Student: A phenylalanine stands out from a helix in this site, beside a run of strands. The target is a DUF4426 domain-containing protein from Pseudomonadaceae: MKNLLTAVLAACLSFALPAQAEQAKQLGDYKVHYSAFNSTFLQPDTAAATGLVRGKQTGVLNIAVQKDGKAVAAIVGGEAKDLLSKVQPLTFKEIREGEAVYYLAQFTHDKRETLTFTVRVQGIGDDAVQQFTFNQEFFAAE

The starting binder is this nanobody: QVQLQESGGGLVQPGGSLRLSCAASGTISILNQMGWYRQAPGKERELVASIIPKLLRLYAESVEGRFTISRDNVKNTLYLQMNSLKPEDTAMYYCRDEYDGSWGQGTQVTVSS

Co-folded model of the target and the binder:
Amino acid sequence: MKNLLTAVLAACLSFALPAQAEQAKQLGDYKVHYSAFNSTFLQPDTAAATGLVRGKQTGVLNIAVQKDGKAVAAIVGGEAKDLLSKVQPLTFKEIREGEAVYYLAQFTHDKRETLTFTVRVQGIGDDAVQQFTFNQEFFAAE
Amino acid sequence: QVQLQESGGGLVQPGGSLRLSCAASGTISILNQMGWYRQAPGKERELVASIIPKLLRLYAESVEGRFTISRDNVKNTLYLQMNSLKPEDTAMYYCRDEYDGSWGQGTQVTVSS
């Protein structure tokens, strides 16, 4: 431990990068997790089972809503907007796996495109609708 | 505050296999989306595989059919089974809790003859 391993410790300092921001937003009592990915990441049978379409320029947005660390159902809506302010409304499908609940929507993107997503969440039994935005760049799948 | 530690990387010949592990020091909720990422020299970090609870397993096209993501909630561990490895799979591999944004330190995988 006192020999060549000291030199290896110096190499580990190269990982002192800023922490990546979490893909979540706190909306009142809810923590809303989001993940967007190309639909070609789905295996064909998974896409069929969830009613999602795989395509080189289609993406999927996953939304999961938690309260006190537990999945909760919510009314989820939103849209994707391109740099020219062209709007795509998002239609979310609810998926349940035991205690897990999440919402999947599809969108299209150009060969290389940054989209801005607006996600709206209303907890069951709440009067208020809360929202957040995020942006993400997409590339066409090969 | 989940802390993640990857292991299982190493040097392997083309066609070989490795299994990466990602141990969490906190509880990985069965509700969390987890992912494996990799970063090759001179490239951006890219998603390799992700698991959304237990049903949805996502794979980059370049690894589909060769890599398998799985989780053991009792051991609080995420796995990446990598088969039929190619030189282009050479990278630093990182696990990530997609819900809280935590990253592991990474484990090096080198595929070379």
């Amino acid at each position: 431990m006192k020999n060549l391993l000291t030199a290896v410790l110096a190499a580990c300092l190269s990982f002192a990068l800023p922490a990546q921001a979490e893909q979540a937003k706190q909306l009142g009592d809810y923590k809303v997790h989001y993940s967007a990915f190309n639909s070609t990441f789905l295996q064909p049978d998974t896409a069929a089972a969830t009613g999602l379409v795989r395509g080189k320029q289609t993406g999927v947005l996953n939304i999961a809503v938690q309260k006190d660390g537990k999945a909760v159902a919510a009314i989820v809506g939103g849209e994707a907007k391109d740099l020219l302010s062209k709007v795509q409304p998002l239609t979310f499908k609810e998926i349940r796996e035991g205690e897990a609940v999440y919402y999947l929507a599809q969108f299209t993107h150009d060969k290389r495109e940054t989209l801005t997503f607006t996600v709206r969440v209303q907890g069951i039994g709440d009067d208020a609708v809360q929202q957040f935005t995020f942006n993400q760049e997409f590339f066409a799948a090969e | 505050q989940v802390q993640l530690q990857e292991s299982g990387g190493g040097l392997v010949q083309p066609g070989g296999s490795l299994r990466l592990s990602c141990a969490a020091s906190g509880t990985i909720s069965i509700l969390n989306q987890m992912g494996w990422y990799r970063q090759a020299p001179g490239k951006e970090r890219e998603l390799v595989a992700s698991i959304i609870p237990k049903l949805l397993r996502l794979y980059a096209e370049s690894v589909e059919g060769r890599f398998t993501i799985s989780r053991d909630n009792v051991k609080n561990t995420l796995y990446l089974q990598m088969n039929s490895l190619k030189p282009e799979d050479t990278a630093m591999y990182y696990c990530r809790d997609e819900y809280d944004g935590s990253w592991g330190q990474g484990t090096q995988v080198t595929v070379s003859s």

Where do they meet?

Tutor: That phenylalanine is target F41. The binder's CDR2 lies against it and target F37, L42 and Y102, while CDR3 reaches target H33. Numbering runs sequentially along each chain, without an antibody scheme. Every structure and every effect on binding here is a computed prediction, with nothing measured. Each mutant is compared with the parent, the best design so far, which stays unless I say it is replaced.

Student: Does Y99->F in CDR3 hurt binding?

Tutor: No, it is predicted to help, and this mutant becomes the parent. The tyrosine rests on target H33, A64 and Q66, with a backbone hydrogen bond to H33. Phenylalanine loses that bond and trades A64 for target K31. The hydroxyl seems dispensable here, though the contacts don't explain the gain.

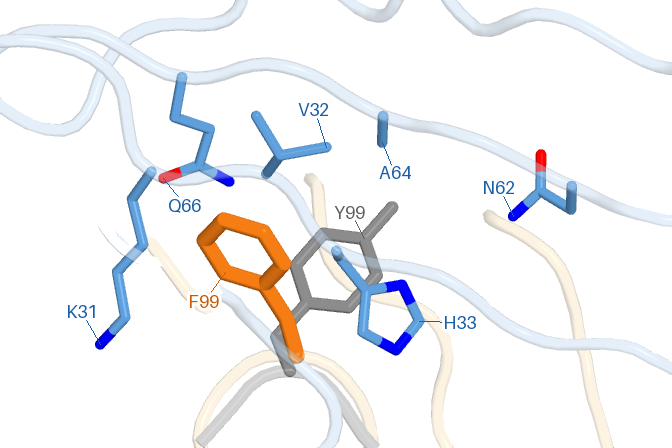
Y99->F near target K31, H33 and Q66, with the old side chain gray, the new one orange and target residues blue. Only one of the repeated predictions is pictured each time, with dashes for its possible hydrogen bonds; only those that persist from model to model count as bonds in the text.

Student: Tell me plainly whether I52->L in CDR2 helps or harms.

Tutor: It helps in the prediction and is carried forward. Isoleucine touches target F37, whereas leucine meets target Y102, and binder R57 gains backbone and side-chain hydrogen bonds to target Q43. Moving the branch away from the backbone may let the loop settle better.

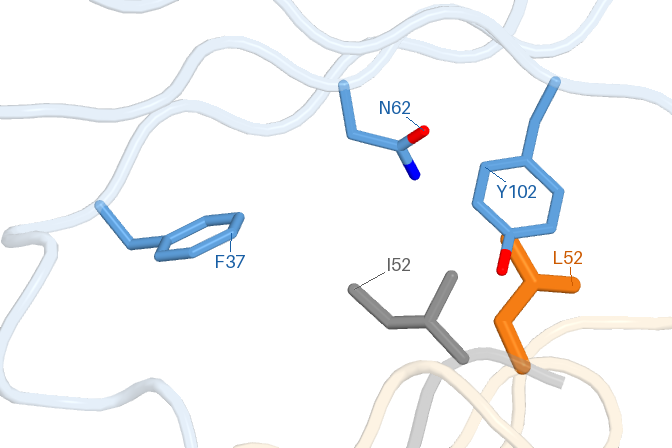
I52->L with target F37, N62 and Y102.

Student: Is S29->L in CDR1 a gain-of-affinity substitution?

Tutor: No, predicted affinity falls sharply. Serine only grazes target G69, and leucine finds no lasting partner. The binder repositions, losing backbone hydrogen bonds from its L55 and R57 and bringing its E61 near the like-charged target E142. The added bulk apparently disturbs the fit without burying anything.

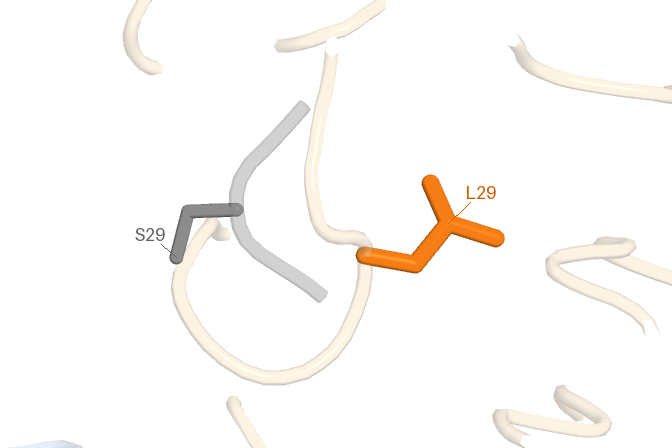
S29->L, with the old binder laid onto the new pose and no target residue close enough to draw.

Student: Should L56->I in CDR2 go into the affinity-maturation round?

Tutor: No; it is predicted to undermine binding. Leucine lies against target Y102 and L104. Isoleucine keeps Y102 but leaves L104 for target T46 and T50, and binder L55 and R57 lose backbone bonds to target T46 and Q43. The two are equally greasy, so shape probably matters.

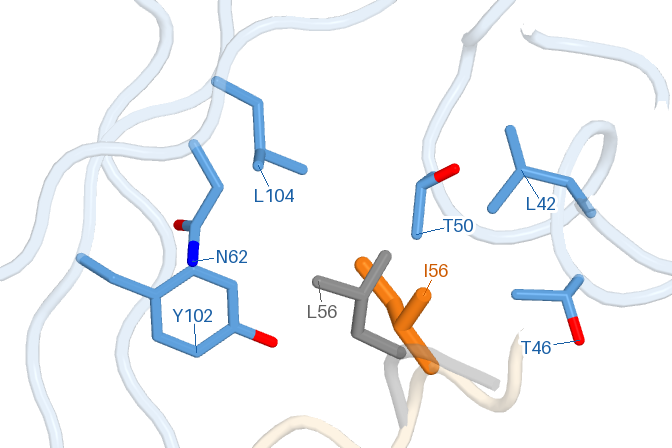
L56->I among target T46, T50, Y102 and L104.

Student: Should I expect the reversal F99->Y to leave binding intact, or change it?

Tutor: Expect a change for the better, and tyrosine returns to the parent. Both rings touch target H33 and Q66, and tyrosine gives up target A64, so the contacts offer no explanation. Binder position 52 has changed since the earlier swap, so the preference may depend on context.

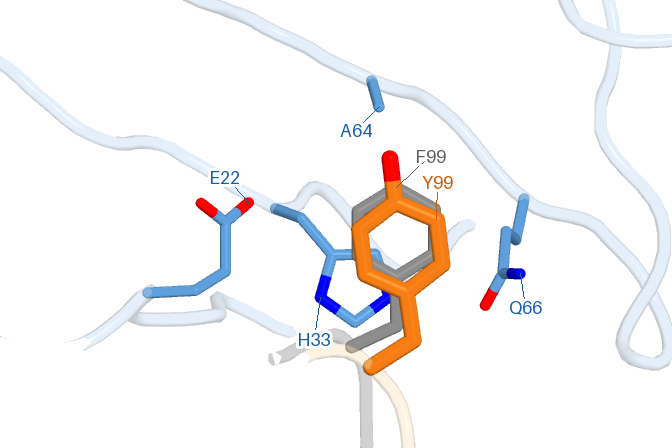
F99->Y with target E22, H33, A64 and Q66.

Student: Categorise R57->K in CDR2: affinity-enhancing, affinity-reducing or affinity-neutral.

Tutor: Strongly affinity-reducing, as modelled. Arginine bonds to target Q43 through both backbone and side chain, and to target T46 through its backbone. With lysine the binder shifts and only brushes that stretch. In this parent, keeping the charge is evidently not enough.

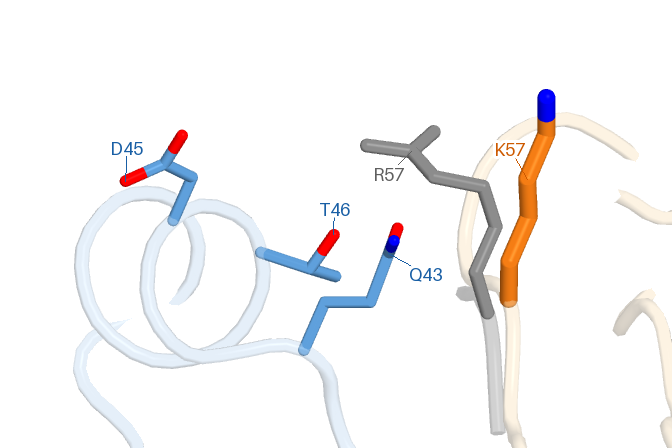
R57->K beside target Q43, D45 and T46.

Student: Does L58->F in CDR2 hurt binding?

Tutor: Yes, badly, according to the prediction. Leucine nestles among target F37, F41 and L42, and with phenylalanine the binder cannot be placed reliably. That hydrophobic cluster probably lacks room for a ring.

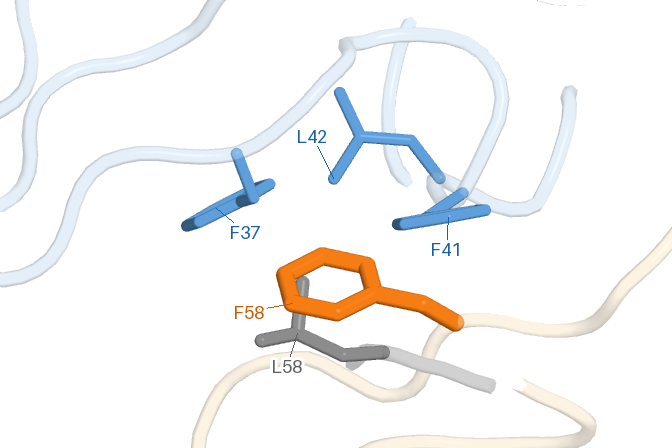
L58->F with target F37, F41 and L42.

Student: Plainly, does L55->I in CDR2 help or harm?

Tutor: It is predicted to harm a great deal, leaving no dependable binding arrangement. Leucine contacts target T50 and E97 while its backbone bonds to target T46 and E97. Branching next to the backbone may disturb the shape those bonds need.

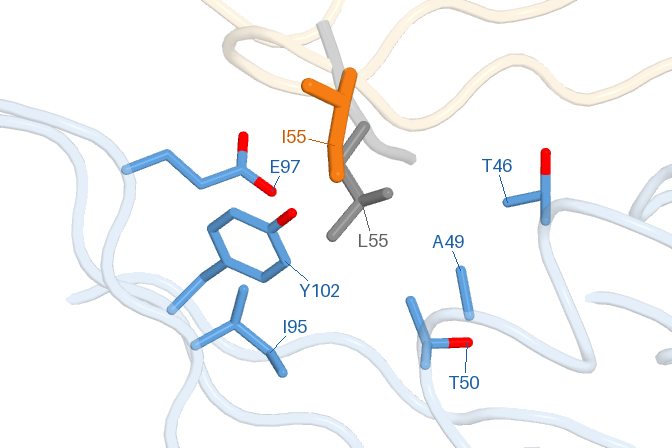
L55->I near target T46, T50 and E97.

Student: Is K54->G in CDR2 a gain in affinity?

Tutor: No, computed affinity drops steeply. Lysine hardly reaches target E97, yet with glycine the binder moves, its L52 leaving target Y102 and its P53 leaving target E97 and A100. I infer that glycine loosens the loop, although losing a positive charge near E97 could also count.

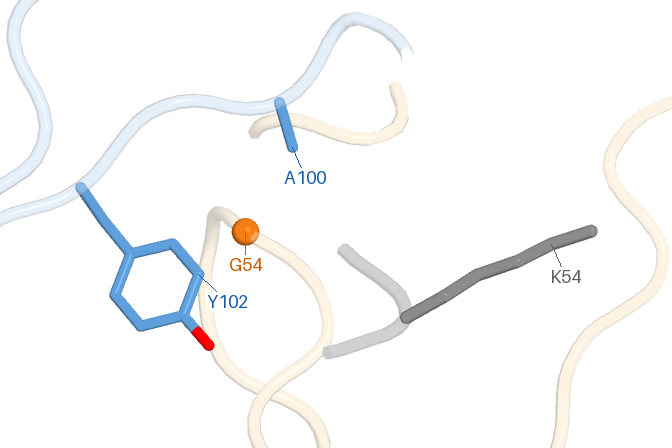
K54->G near target A100 and Y102, with the old binder laid onto the new pose.

Student: Does Y59->Q in CDR2 belong in the maturation round?

Tutor: Yes; it is predicted to boost binding, and joins the parent. Both residues make a backbone-to-backbone hydrogen bond with target F41 and lean on target Q43. The gains lie elsewhere, as binder E61 reaches target F41 and binder Y37 reaches target P18. A slimmer side chain may let the framework approach more closely.

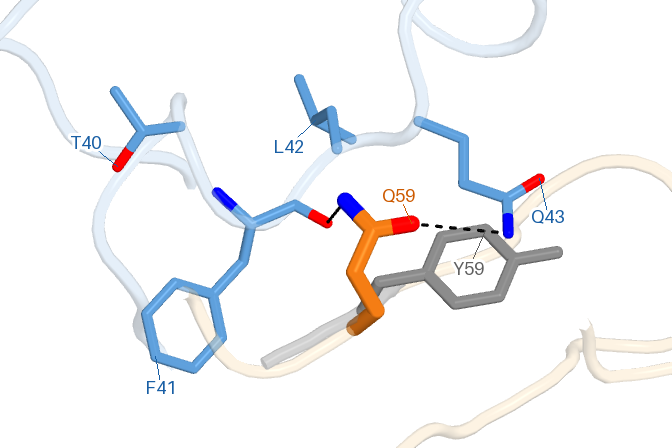
Y59->Q alongside target T40, F41, L42 and Q43.

Student: Will Y99->Q leave binding intact, or change it?

Tutor: The predicted change is for the worse. In this parent, tyrosine lies against target E22 and H33, with a backbone bond to target K31. Glutamine keeps only H33, despite hydrogen-bonding to it, and binder E98 also loses target E22. A broad ring seems to cover this surface better.

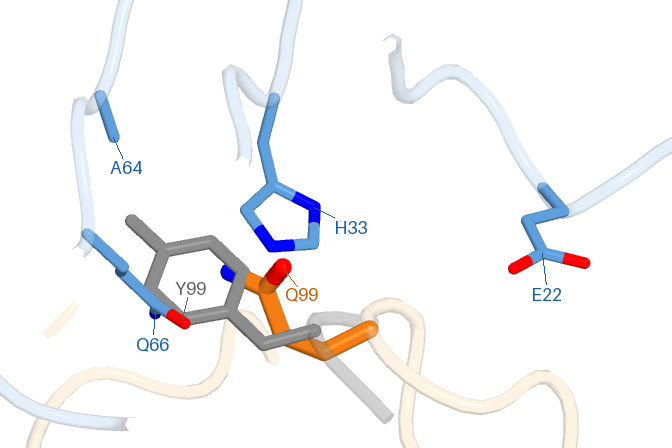
Y99->Q with target E22, H33, A64 and Q66.

Student: How would you categorise R57->K on the current parent?

Tutor: Affinity-neutral in the prediction, so arginine stays. It now also forms a salt bridge with target D45. Lysine preserves that bridge and the backbone bonds to target Q43 and T46, losing only the side-chain bond to Q43. With Q59 in the binder, the interface seems to tolerate a swap that was costly before.

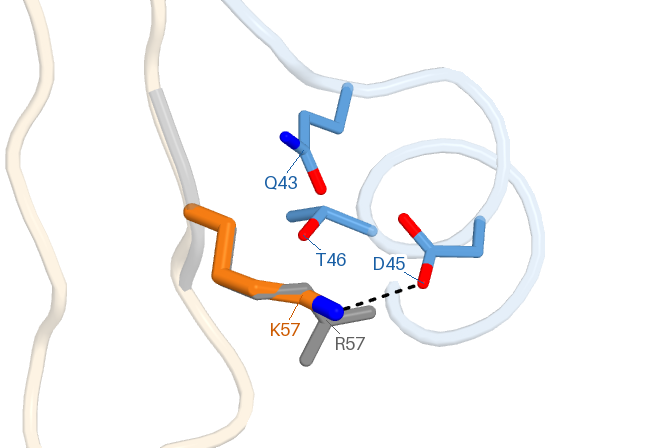
R57->K next to target Q43, D45 and T46.

Student: Does L31->E in CDR1 hurt binding?

Tutor: No, predicted binding is essentially unchanged, and the parent keeps leucine. Leucine touches target E99, and glutamate touches both that and target A100. Tolerating an acid beside an acid suggests an exposed, undemanding position.

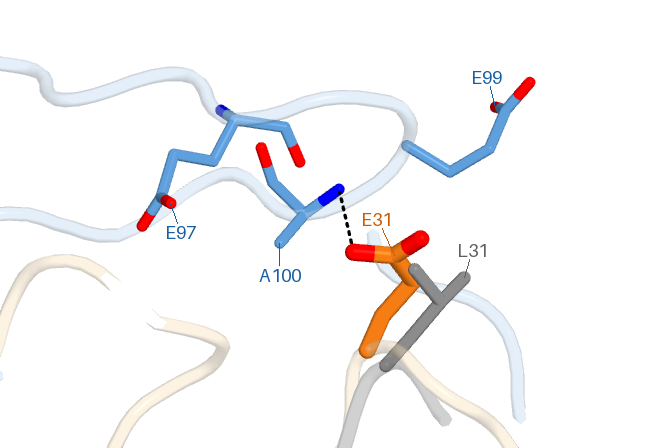
L31->E near target E97, E99 and A100.

Student: Tell me whether R57->N helps or harms.

Tutor: It harms severely in the prediction, and no trustworthy complex emerges. Asparagine is short and neutral, so it cannot replace arginine's salt bridge to target D45 and may not reach along target Q43. Length and positive charge both plausibly matter.

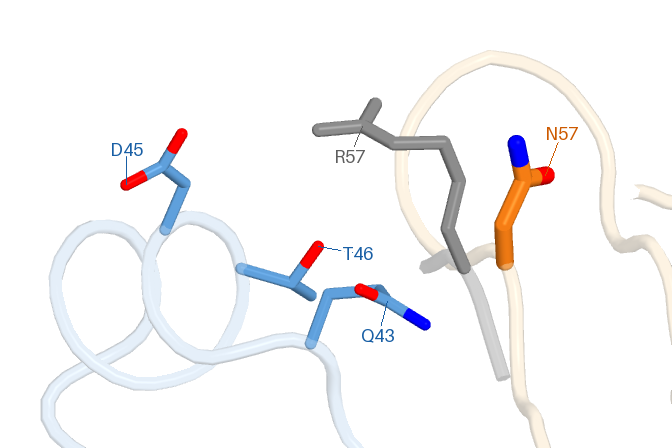
R57->N beside target Q43, D45 and T46.

Student: Is K54->G a gain of affinity now that the binder carries Q59?

Tutor: No, predicted affinity again falls heavily. Glycine merely skims target A100 and Y102, and the displaced binder once more loses its L52 contact with target Y102 and its P53 contact with target E97. That fits an indirect, supporting role for lysine.

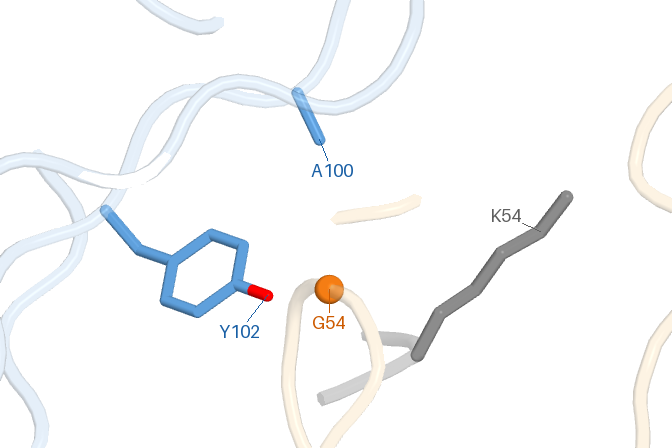
K54->G with target A100 and Y102, the old binder being laid onto the new pose.

Student: Should P53->S in CDR2 go into the maturation round?

Tutor: No; it is predicted to weaken binding greatly. Proline sits against target E97 and A100. Serine gains a hydrogen bond to E97 and touches target Y102, but the binder reorients, its L55 losing target T50 and its E61 losing target F41. Proline's rigidity is probably worth more than the new bond.

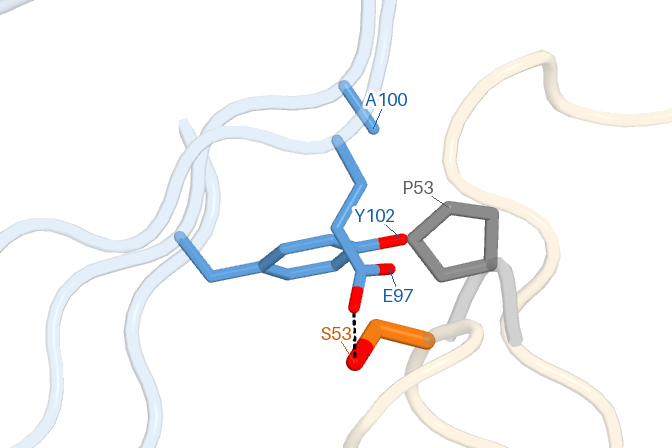
P53->S with target E97, A100 and Y102.

Student: Should I expect L58->F to leave this parent's binding intact?

Tutor: No, expect a large change for the worse. Leucine still fits among target F37, F41 and L42, and phenylalanine again yields no reliable placement. The apparent size limit holds in both parents.

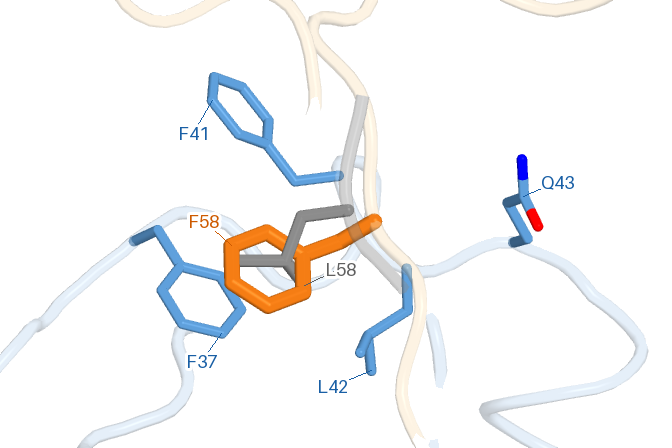
L58->F among target F37, F41, L42 and Q43.

Student: Which category does L56->S fall into?

Tutor: Markedly affinity-reducing, by prediction, with no convincing docked arrangement. A small polar serine presumably cannot cover target Y102 and L104 as leucine does. Together with the isoleucine mutant, this suggests the spot needs both hydrophobic bulk and a matching shape.

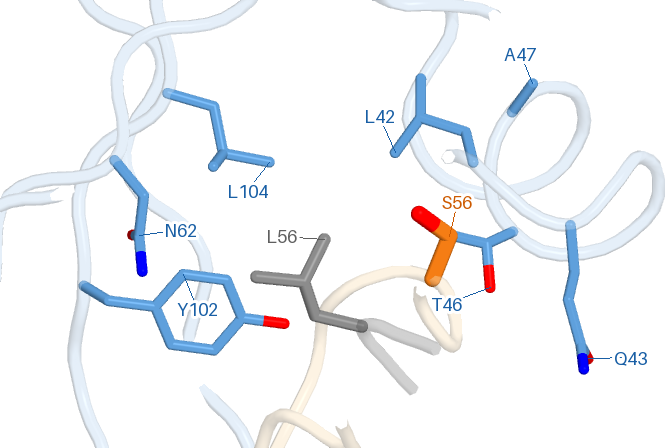
L56->S near target T46, Y102 and L104, with the mutant laid onto the earlier design's pose.

Student: Which design comes out best overall?

Tutor: The one carrying I52->L/Y59->Q, with binder position 99 back at tyrosine. It is predicted to bind far better than the start, through a confidently modelled interface. Its sequence is: QVQLQESGGGLVQPGGSLRLSCAASGTISILNQMGWYRQAPGKERELVASILPKLLRLQAESVEGRFTISRDNVKNTLYLQMNSLKPEDTAMYYCRDEYDGSWGQGTQVTVSS

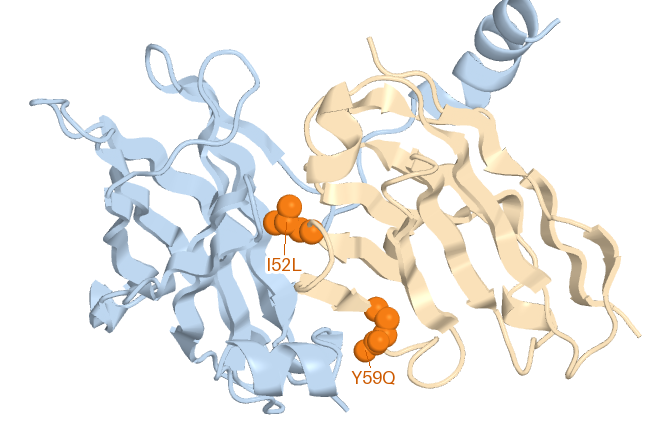
The whole final complex, with the target pale blue, the binder pale orange and side chains that differ from the start as orange spheres.

Student: So what does this target want from a binder?

Tutor: The predictions favor an interface carried by CDR2. They favor leucines at binder 52 and 56 against target Y102, at 55 by target T50 and E97, and at 58 among target F37, F41 and L42. Binder P53 and K54 seem to support a loop whose backbone bonds to target F41, Q43, T46 and E97. Binder 57 does best long and positive near target D45, with arginine safer than lysine. Glutamine is preferred over tyrosine at binder 59, and an aromatic ring at binder 99 against target H33, while binder 31 looks permissive.

They argue against isoleucine in place of those leucines, a ring at binder 58, serine at 53 or 56, glycine at 54, asparagine at 57 and leucine at 29. Even conservative substitutions can be costly here, and their predicted effect can change with the parent.